Interviewer: The target is a DUF1797 family protein from Planococcaceae, possibly a single domain of it. Its sequence is: MSMQLETIKNLLQISLTFNTSFITHSFAIGEEDGLHVKCLRDPFVLEITCSKTQQREYYVSVDQAAEVIYERIYANN

The binder is a nanobody, starting as: QVQLVESGGGSVQAGGSLRLSCAASGSTFSIAIFGWFRQAPGKEREGVAALLTSLGQTYYADSVKGRFTVSLDNAKNTVYLQMNSLKPEDTALYYCAAFRSLYGGRYGKGYADYWGQGTQVTVSA

Backbone model:
Amino acid sequence: MSMQLETIKNLLQISLTFNTSFITHSFAIGEEDGLHVKCLRDPFVLEITCSKTQQREYYVSVDQAAEVIYERIYANN
Amino acid sequence: QVQLVESGGGSVQAGGSLRLSCAASGSTFSIAIFGWFRQAPGKEREGVAALLTSLGQTYYADSVKGRFTVSLDNAKNTVYLQMNSLKPEDTALYYCAAFRSLYGGRYGKGYADYWGQGTQVTVSA
């Protein structure tokens, strides 16, 4: 069952709700990679970390972050 | 179009347990997240627990992990917060909250589309 974009958005809202608890969501990309997303404080931003490269990206919008995650999960060649 | 009504608050000694209930009515099938929040005097409202309805996954603030459990009874449209091993620092007004769609803005302890009136929990030493 594929993960819908709306579900990704709801998971990111959880991260915003618990920003003081540093809840991290993980999304698998293929067998060996993944994305880890958490909300930072001061300022409140969503941080996406790629597990293979350890590169970090920052988004202020749940919609933008969710779309990036969705596209990377379902990127096929 | 959603109403949330909390119950089950009260006074208890440290180490005790309480079970909060939140009865949801109205257009409840559109709710994506149920959450429990609390606010102690002089402090900001903080998230305590949440349940993602689509996946049934639950989330907890670090301060309550292992002691609190959130659950949903779909047949009754009622979300529960089981609070065990209560501590004086758990004393607060507890609110049930519901999120119908994602709201991407920051609002301190989070934004919700619907809030209950709150139920008081008091834990004495």
């Amino acid at each position: 069952m594929s993960m819908q974009l709306e579900t990704i958005k709801n998971l990111l809202q959880i991260s915003l709700t618990f920003n003081t608890s540093f809840i991290t969501h993980s999304f698998a990309i293929g067998e060996e990679d993944g994305l880890h997303v958490k909300c930072l404080r001061d300022p409140f931003v969503l941080e996406i970390t790629c597990s293979k490269t350890q590169q970090r990206e920052y988004y202020v919008s749940v919609d933008q972050a969710a779309e990036v995650i969705y596209e990377r999960i379902y990127a096929n060649n | 179009q959603v109403q949330l009504v909390e119950s089950g608050g009260g006074s208890v000694q440290a180490g005790g347990s309480l079970r909060l209930s939140c009865a949801a009515s109205g257009s409840t099938f559109s709710i994506a997240i149920f959450g429990w929040f609390r606010q102690a005097p002089g402090k900001e409202r903080e998230g305590v627990a949440a349940l993602l309805t689509s996946l049934g996954q639950t989330y907890y603030a670090d301060s309550v992990k292992g002691r609190f459990t959130v659950s949903l009874d779909n047949a009754k449209n009622t979300v529960y917060l089981q609070m065990n091993s209560l501590k004086p620092e758990d004393t607060a007004l507890y609110y049930c909250a519901a999120f119908r769609s994602l709201y991407g803005g920051r609002y301190g302890k989070g934004y919700a589309d619907y809030w209950g009136q709150g139920t008081q929990v008091t834990v004495s030493a």

Where do they meet?

Designer: Along a target helix carrying Asn10, Gln13, Ile14 and Thr17, and beside it at Phe18, Ile23 and His25. All three binder CDR loops take part, with some framework. Numbering is sequential along each chain. Every structure and effect here comes from prediction, not measurement.

Interviewer: Each candidate builds on the best design so far. What does Y59V+G104Y do?

Designer: It ranks worse. Binder Tyr59 lies against target Ile14, Phe18, Ile23 and His25, while binder Gly104 has no steady partner. Valine may cover that patch poorly, but the candidate cannot be placed reliably, and either mutation could be responsible.

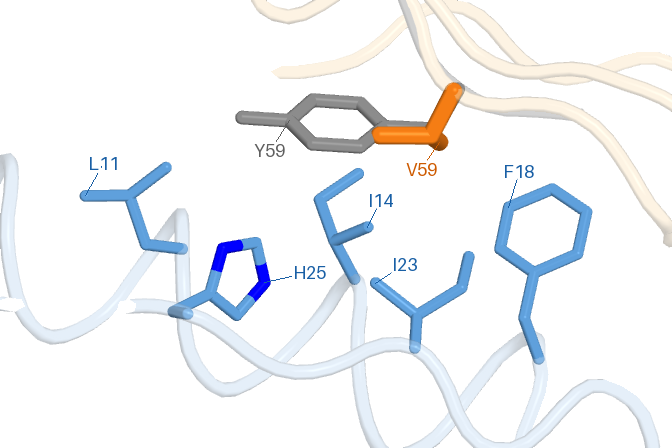
Y59V overlaid on the earlier pose, with the old side chain gray, the new one orange, and target Ile14, Phe18, Ile23 and His25 blue. Only one of the repeated predictions is pictured each time, with dashes for its possible hydrogen bonds; the text goes by what most predictions agree on, which may be fewer bonds.

Interviewer: And G110K?

Designer: Computed binding goes down, and the pose becomes uncertain. Binder Gly110 has no stable contact to lose, so contacts don't explain it.

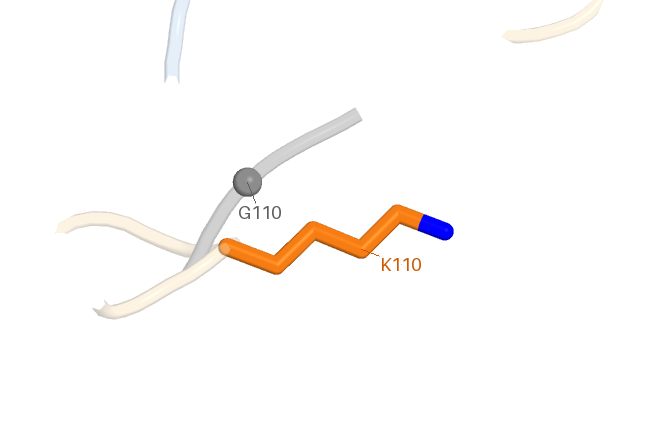
G110K, with no target residue close enough to draw.

Interviewer: What about G108L?

Designer: It is a poorer predicted binder. Binder Gly108 only grazes target Phe44, and leucine leaves no dependable pose. Perhaps the loop needs glycine's small size or flexibility.

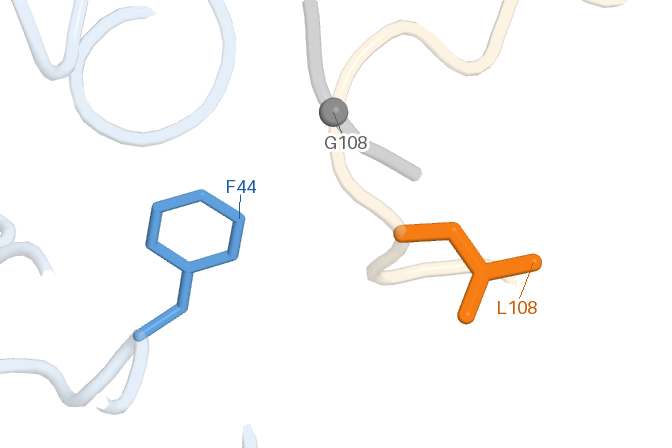
G108L overlaid on the earlier pose, beside target Phe44.

Interviewer: How does F99W+L102P+K109P fare?

Designer: Predicted affinity rises, and all three mutations carry forward. Binder Trp99 keeps phenylalanine's contact with target Gln13, while position 102 trades target Lys9 for a light touch on Glu6. Binder Pro109 meets target Leu16 and Phe44, where lysine had no steady partner. The prolines may also stiffen CDR3, but no mutation can be credited alone.

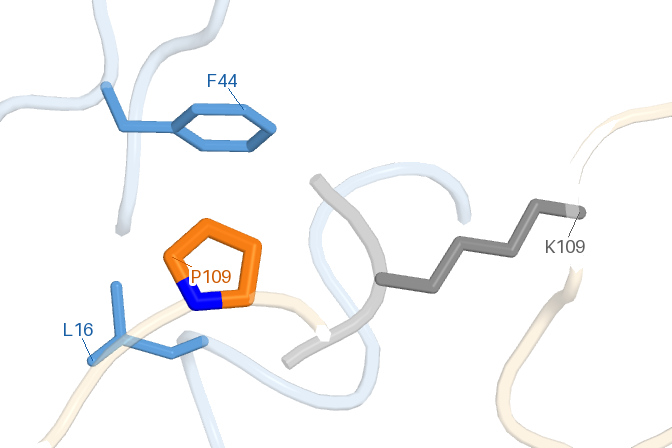
K109P near target Leu16 and Phe44, with the old binder overlaid on the new pose.

Interviewer: And Y103L?

Designer: It ranks better and is kept. Tyrosine rested on target Asn10; leucine adds packing against Lys9 and a backbone hydrogen bond to Glu6. Binder Tyr107 also gains packing and a hydrogen bond with target Asp63, suggesting that the smaller side chain lets the loop settle.

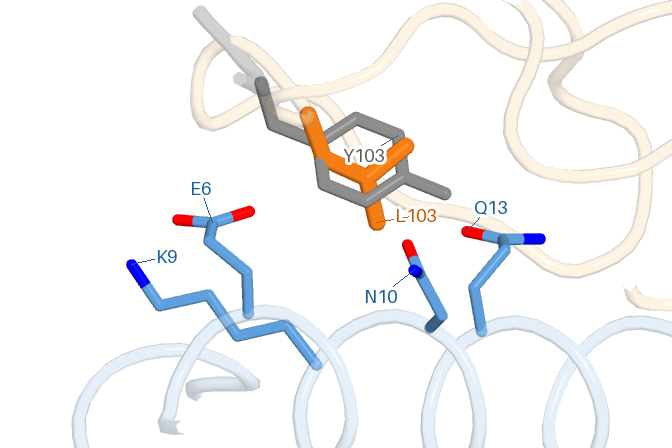
Y103L with target Glu6, Lys9, Asn10 and Gln13.

Interviewer: What about L52I+Y107F+P109I?

Designer: Predicted affinity falls sharply. Beforehand, binder Leu52 contacts target Asn10 and Leu11, Tyr107 meets target Val62 and Asp63, and Pro109 meets target Phe44. The new pose is unreliable, though phenylalanine lacks the hydroxyl that presumably bonds to Asp63.

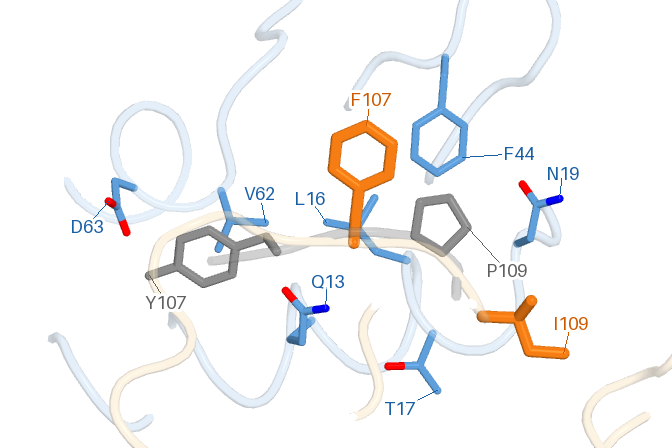
Y107F+P109I with target Leu16, Phe44, Val62 and Asp63.

Interviewer: And I33T+R100G+G104S?

Designer: It is predicted to be neutral and isn't kept. Binder Thr33 retains target Ile14 but exchanges isoleucine's packing on Asn10 and Gln13 for a hydrogen bond to Asn10. Binder Gly100 newly grazes that asparagine, position 104 stays unengaged, and Pro102 loses target Glu6.

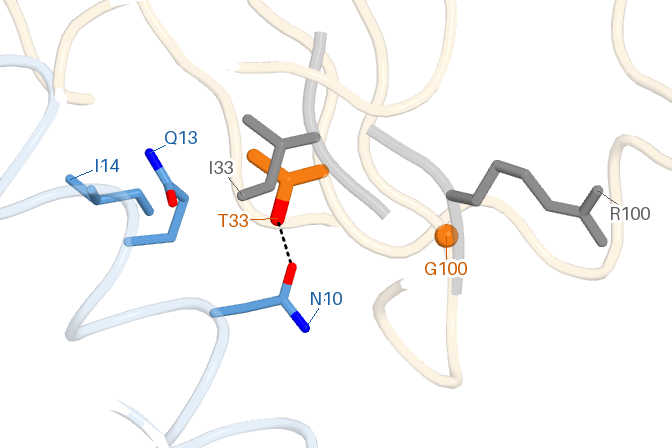
I33T+R100G with target Asn10, Gln13 and Ile14.

Interviewer: What does I33K+A50M+Y107F do?

Designer: It ranks far worse, with no trustworthy pose. Binder Ile33 and Ala50 sit against target Ile14 and Phe18 respectively, where charge or bulk may fit badly. The binder's Tyr107 hydroxyl disappears too, so the causes are entangled.

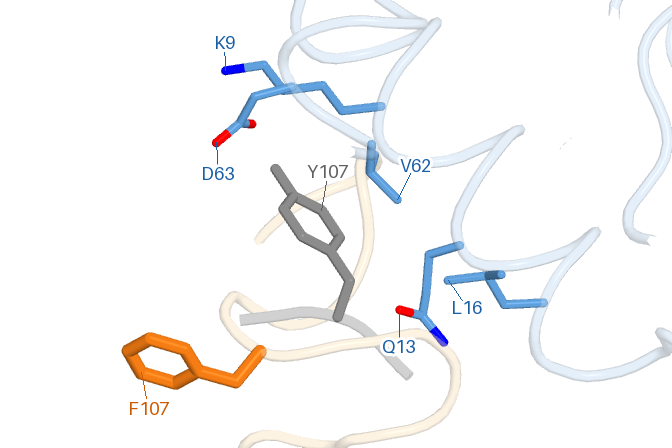
Y107F overlaid on the earlier pose, near target Gln13, Val62 and Asp63.

Interviewer: And Y111F?

Designer: Computed binding is about level, so tyrosine stays. Either ring just brushes target Gln13, suggesting this hydroxyl matters little.

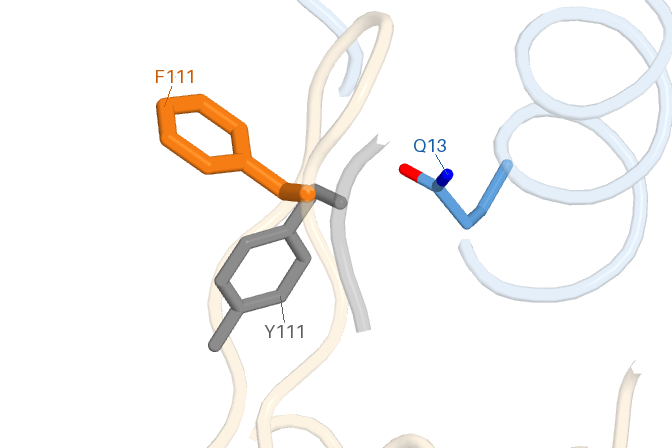
Y111F beside target Gln13.

Interviewer: How about W99F+P102L+P109E?

Designer: It is a much poorer predicted binder. The replaced residues contact target Gln13, Glu6 and Phe44 respectively, and their successors cannot be placed confidently. Removing both prolines may loosen the loop, and glutamate seems ill suited to an aromatic neighbour.

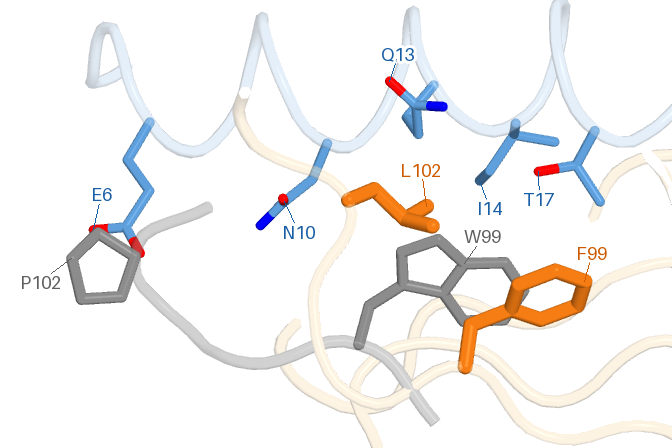
W99F+P102L with target Glu6, Asn10, Gln13 and Thr17.

Interviewer: And Y59F+P102T+Y107F?

Designer: Computed binding goes down steeply. The original residues touch the target's Phe18 patch, Glu6 and Asp63 respectively, and the new arrangement is unclear. Losing the Asp63 hydrogen bond is again a possible cause.

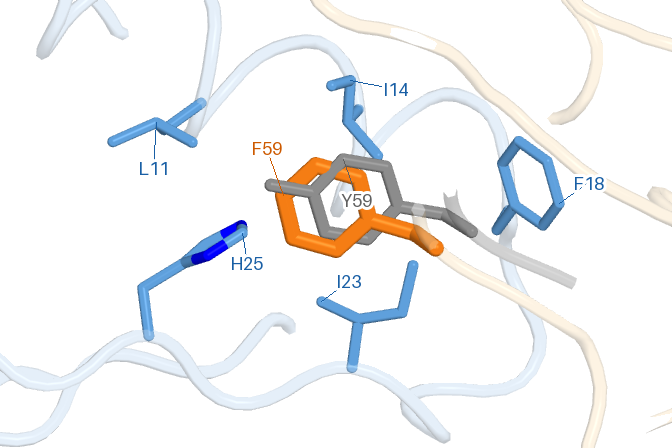
Y59F with target Leu11, Ile14, Phe18, Ile23 and His25.

Interviewer: What about L103Y+Y107E+P109F?

Designer: It is predicted to be strongly deleterious. It alters the residues holding target Glu6, Asp63 and Phe44, and no reliable pose emerges. Binder Glu107 might repel target Asp63, but that mutation isn't isolated.

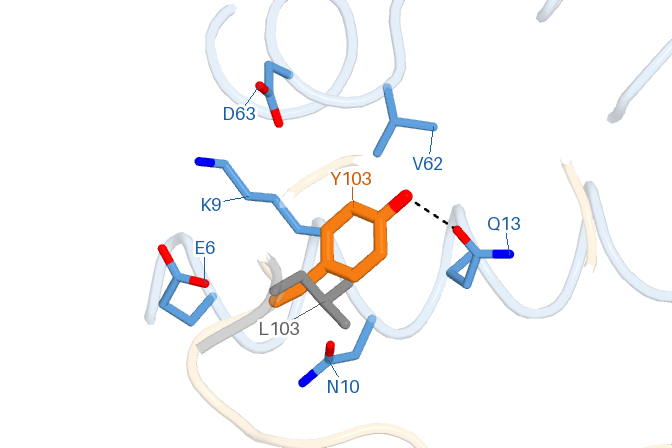
L103Y with target Glu6, Lys9, Asn10 and Asp63.

Interviewer: And F34Y+Q57R?

Designer: It ranks about the same and is set aside. Binder position 34 remains without a steady partner, while Arg57 newly skims target Leu11. Binder Arg45 and Glu46 gain hydrogen bonds to target Asn19 and Thr20, without evident benefit.

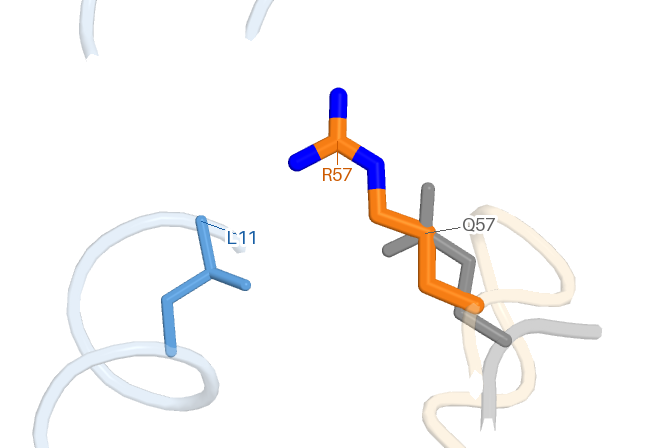
Q57R beside target Leu11.

Interviewer: What does W99F+L103S do?

Designer: Predicted affinity falls a long way. Binder position 99 leaves target Gln13 and barely reaches Thr17, while binder Ser103 loses leucine's hold on target Glu6, Lys9 and Asn10. Packing on target Ser21 and Asp63 goes too, as does binder Gly108's hydrogen bond to Gln13. The larger pair may brace the wider interface.

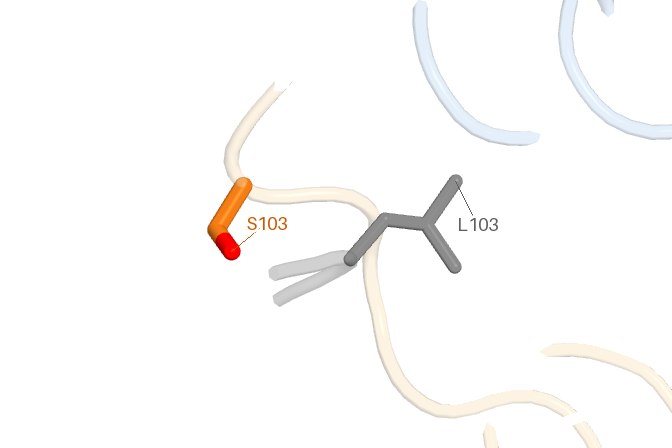
L103S with the old binder overlaid on the new pose and no target residue close enough to draw.

Interviewer: And Y59E+L103R?

Designer: This candidate ranks far worse. Binder Glu59 keeps target Ile14 and Phe18 but loses Ile23 and His25. Binder Arg103 gives up leucine's contacts and merely grazes target Gln13, and Tyr107 shifts its packing from target Asp63 to Gln13. Charge probably suits at least one of these packing positions poorly.

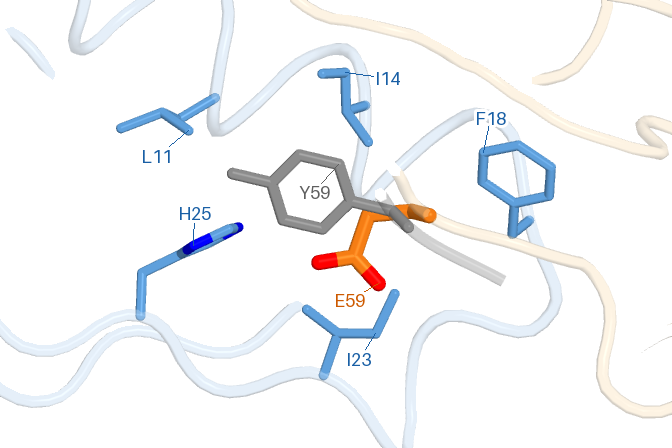
Y59E with target Ile14, Phe18, Ile23 and His25.

Interviewer: How about G108N?

Designer: Computed binding goes down. Glycine's backbone hydrogen bond to target Gln13 gives way to faint contact with Gln13 and Leu16, and binder Pro102 and Leu103 lose target Glu6. As with leucine here, a side chain may distort the loop.

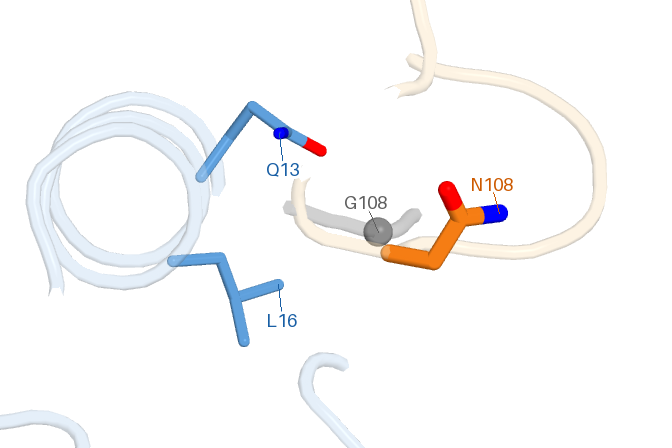
G108N with target Gln13 and Leu16.

Interviewer: And I33T+Y59F?

Designer: It is a better predicted binder, and both mutations are kept. Binder Phe59 retains tyrosine's partners and adds target Leu11, while Thr33 keeps only target Ile14. Binder Ala50 gains Ile14, Arg45 and Glu46 bond to target Asn19 and Thr20, and Leu52 loses target Asn10. Phenylalanine may suit this mostly nonpolar patch, with its earlier setback due to the accompanying mutations, but neither change is tested alone.

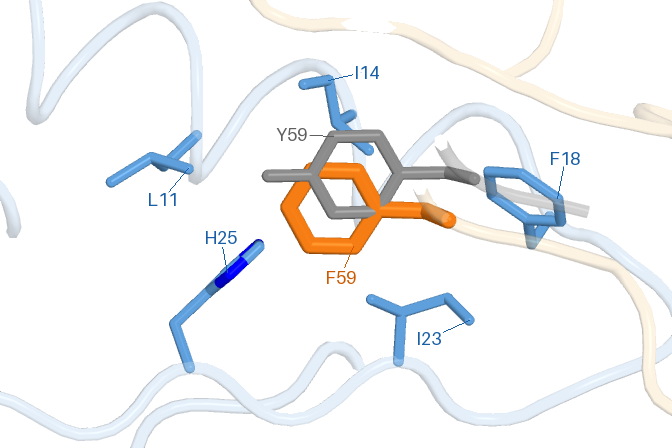
Y59F with target Leu11, Ile14, Phe18, Ile23 and His25.

Interviewer: What about F29S?

Designer: It is predicted to be highly deleterious. Neither residue steadily touches the target, so contacts offer no explanation. Binder Phe29 may support CDR1's fold from within.

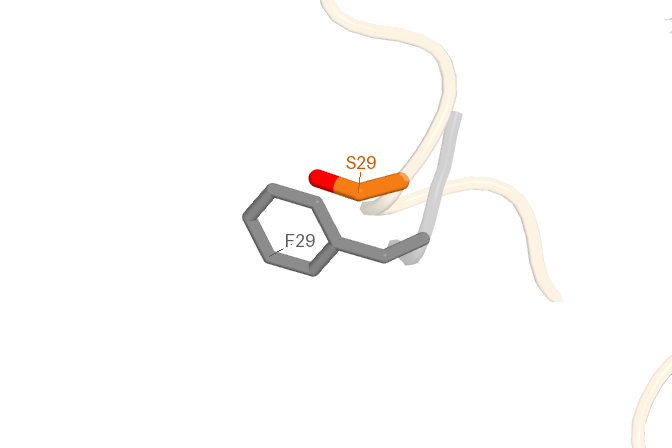
F29S, with no target residue close enough to draw.

Interviewer: Which design is best overall?

Designer: The one carrying I33T+Y59F+F99W+L102P+Y103L+K109P. It ranks far better than the start, with a moderately confident predicted interface. Its sequence is: QVQLVESGGGSVQAGGSLRLSCAASGSTFSIATFGWFRQAPGKEREGVAALLTSLGQTFYADSVKGRFTVSLDNAKNTVYLQMNSLKPEDTALYYCAAWRSPLGGRYGPGYADYWGQGTQVTVSA

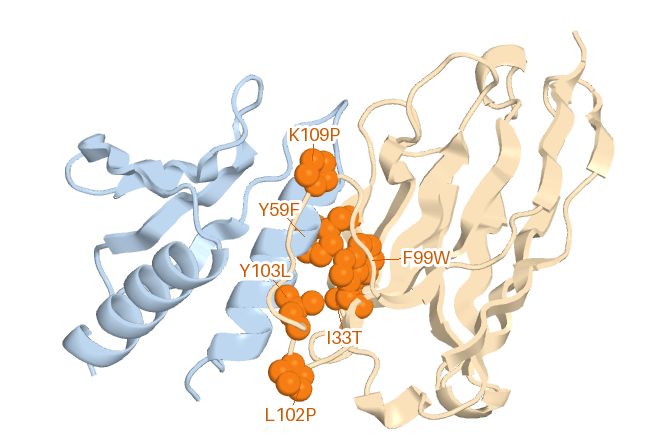
The whole final complex, target pale blue and binder pale orange, with side chains that differ from the start as orange spheres.

Interviewer: What does this target want from a binder?

Designer: The predictions favor an aromatic ring at binder position 59 over target Leu11, Ile14, Phe18, Ile23 and His25, with the binder's small Thr33 and Ala50 nearby. Polar framework residues hydrogen bond to target Asn19, Thr20 and Ser21.

In CDR3, they favor Leu103 against target Lys9 and Asn10, and Gly108 bonding through its backbone to target Gln13. Combined mutations also point to a large Trp99 on target Gln13 and Thr17, prolines at 102 and 109 against target Glu6 and Phe44, and Tyr107 bonding to target Asp63.

They disfavor replacing binder Gly108, putting lysine at 110 or putting serine at 29. With less certainty about individual causes, they also disfavor charge at the packing positions and loss of the Tyr107 hydroxyl.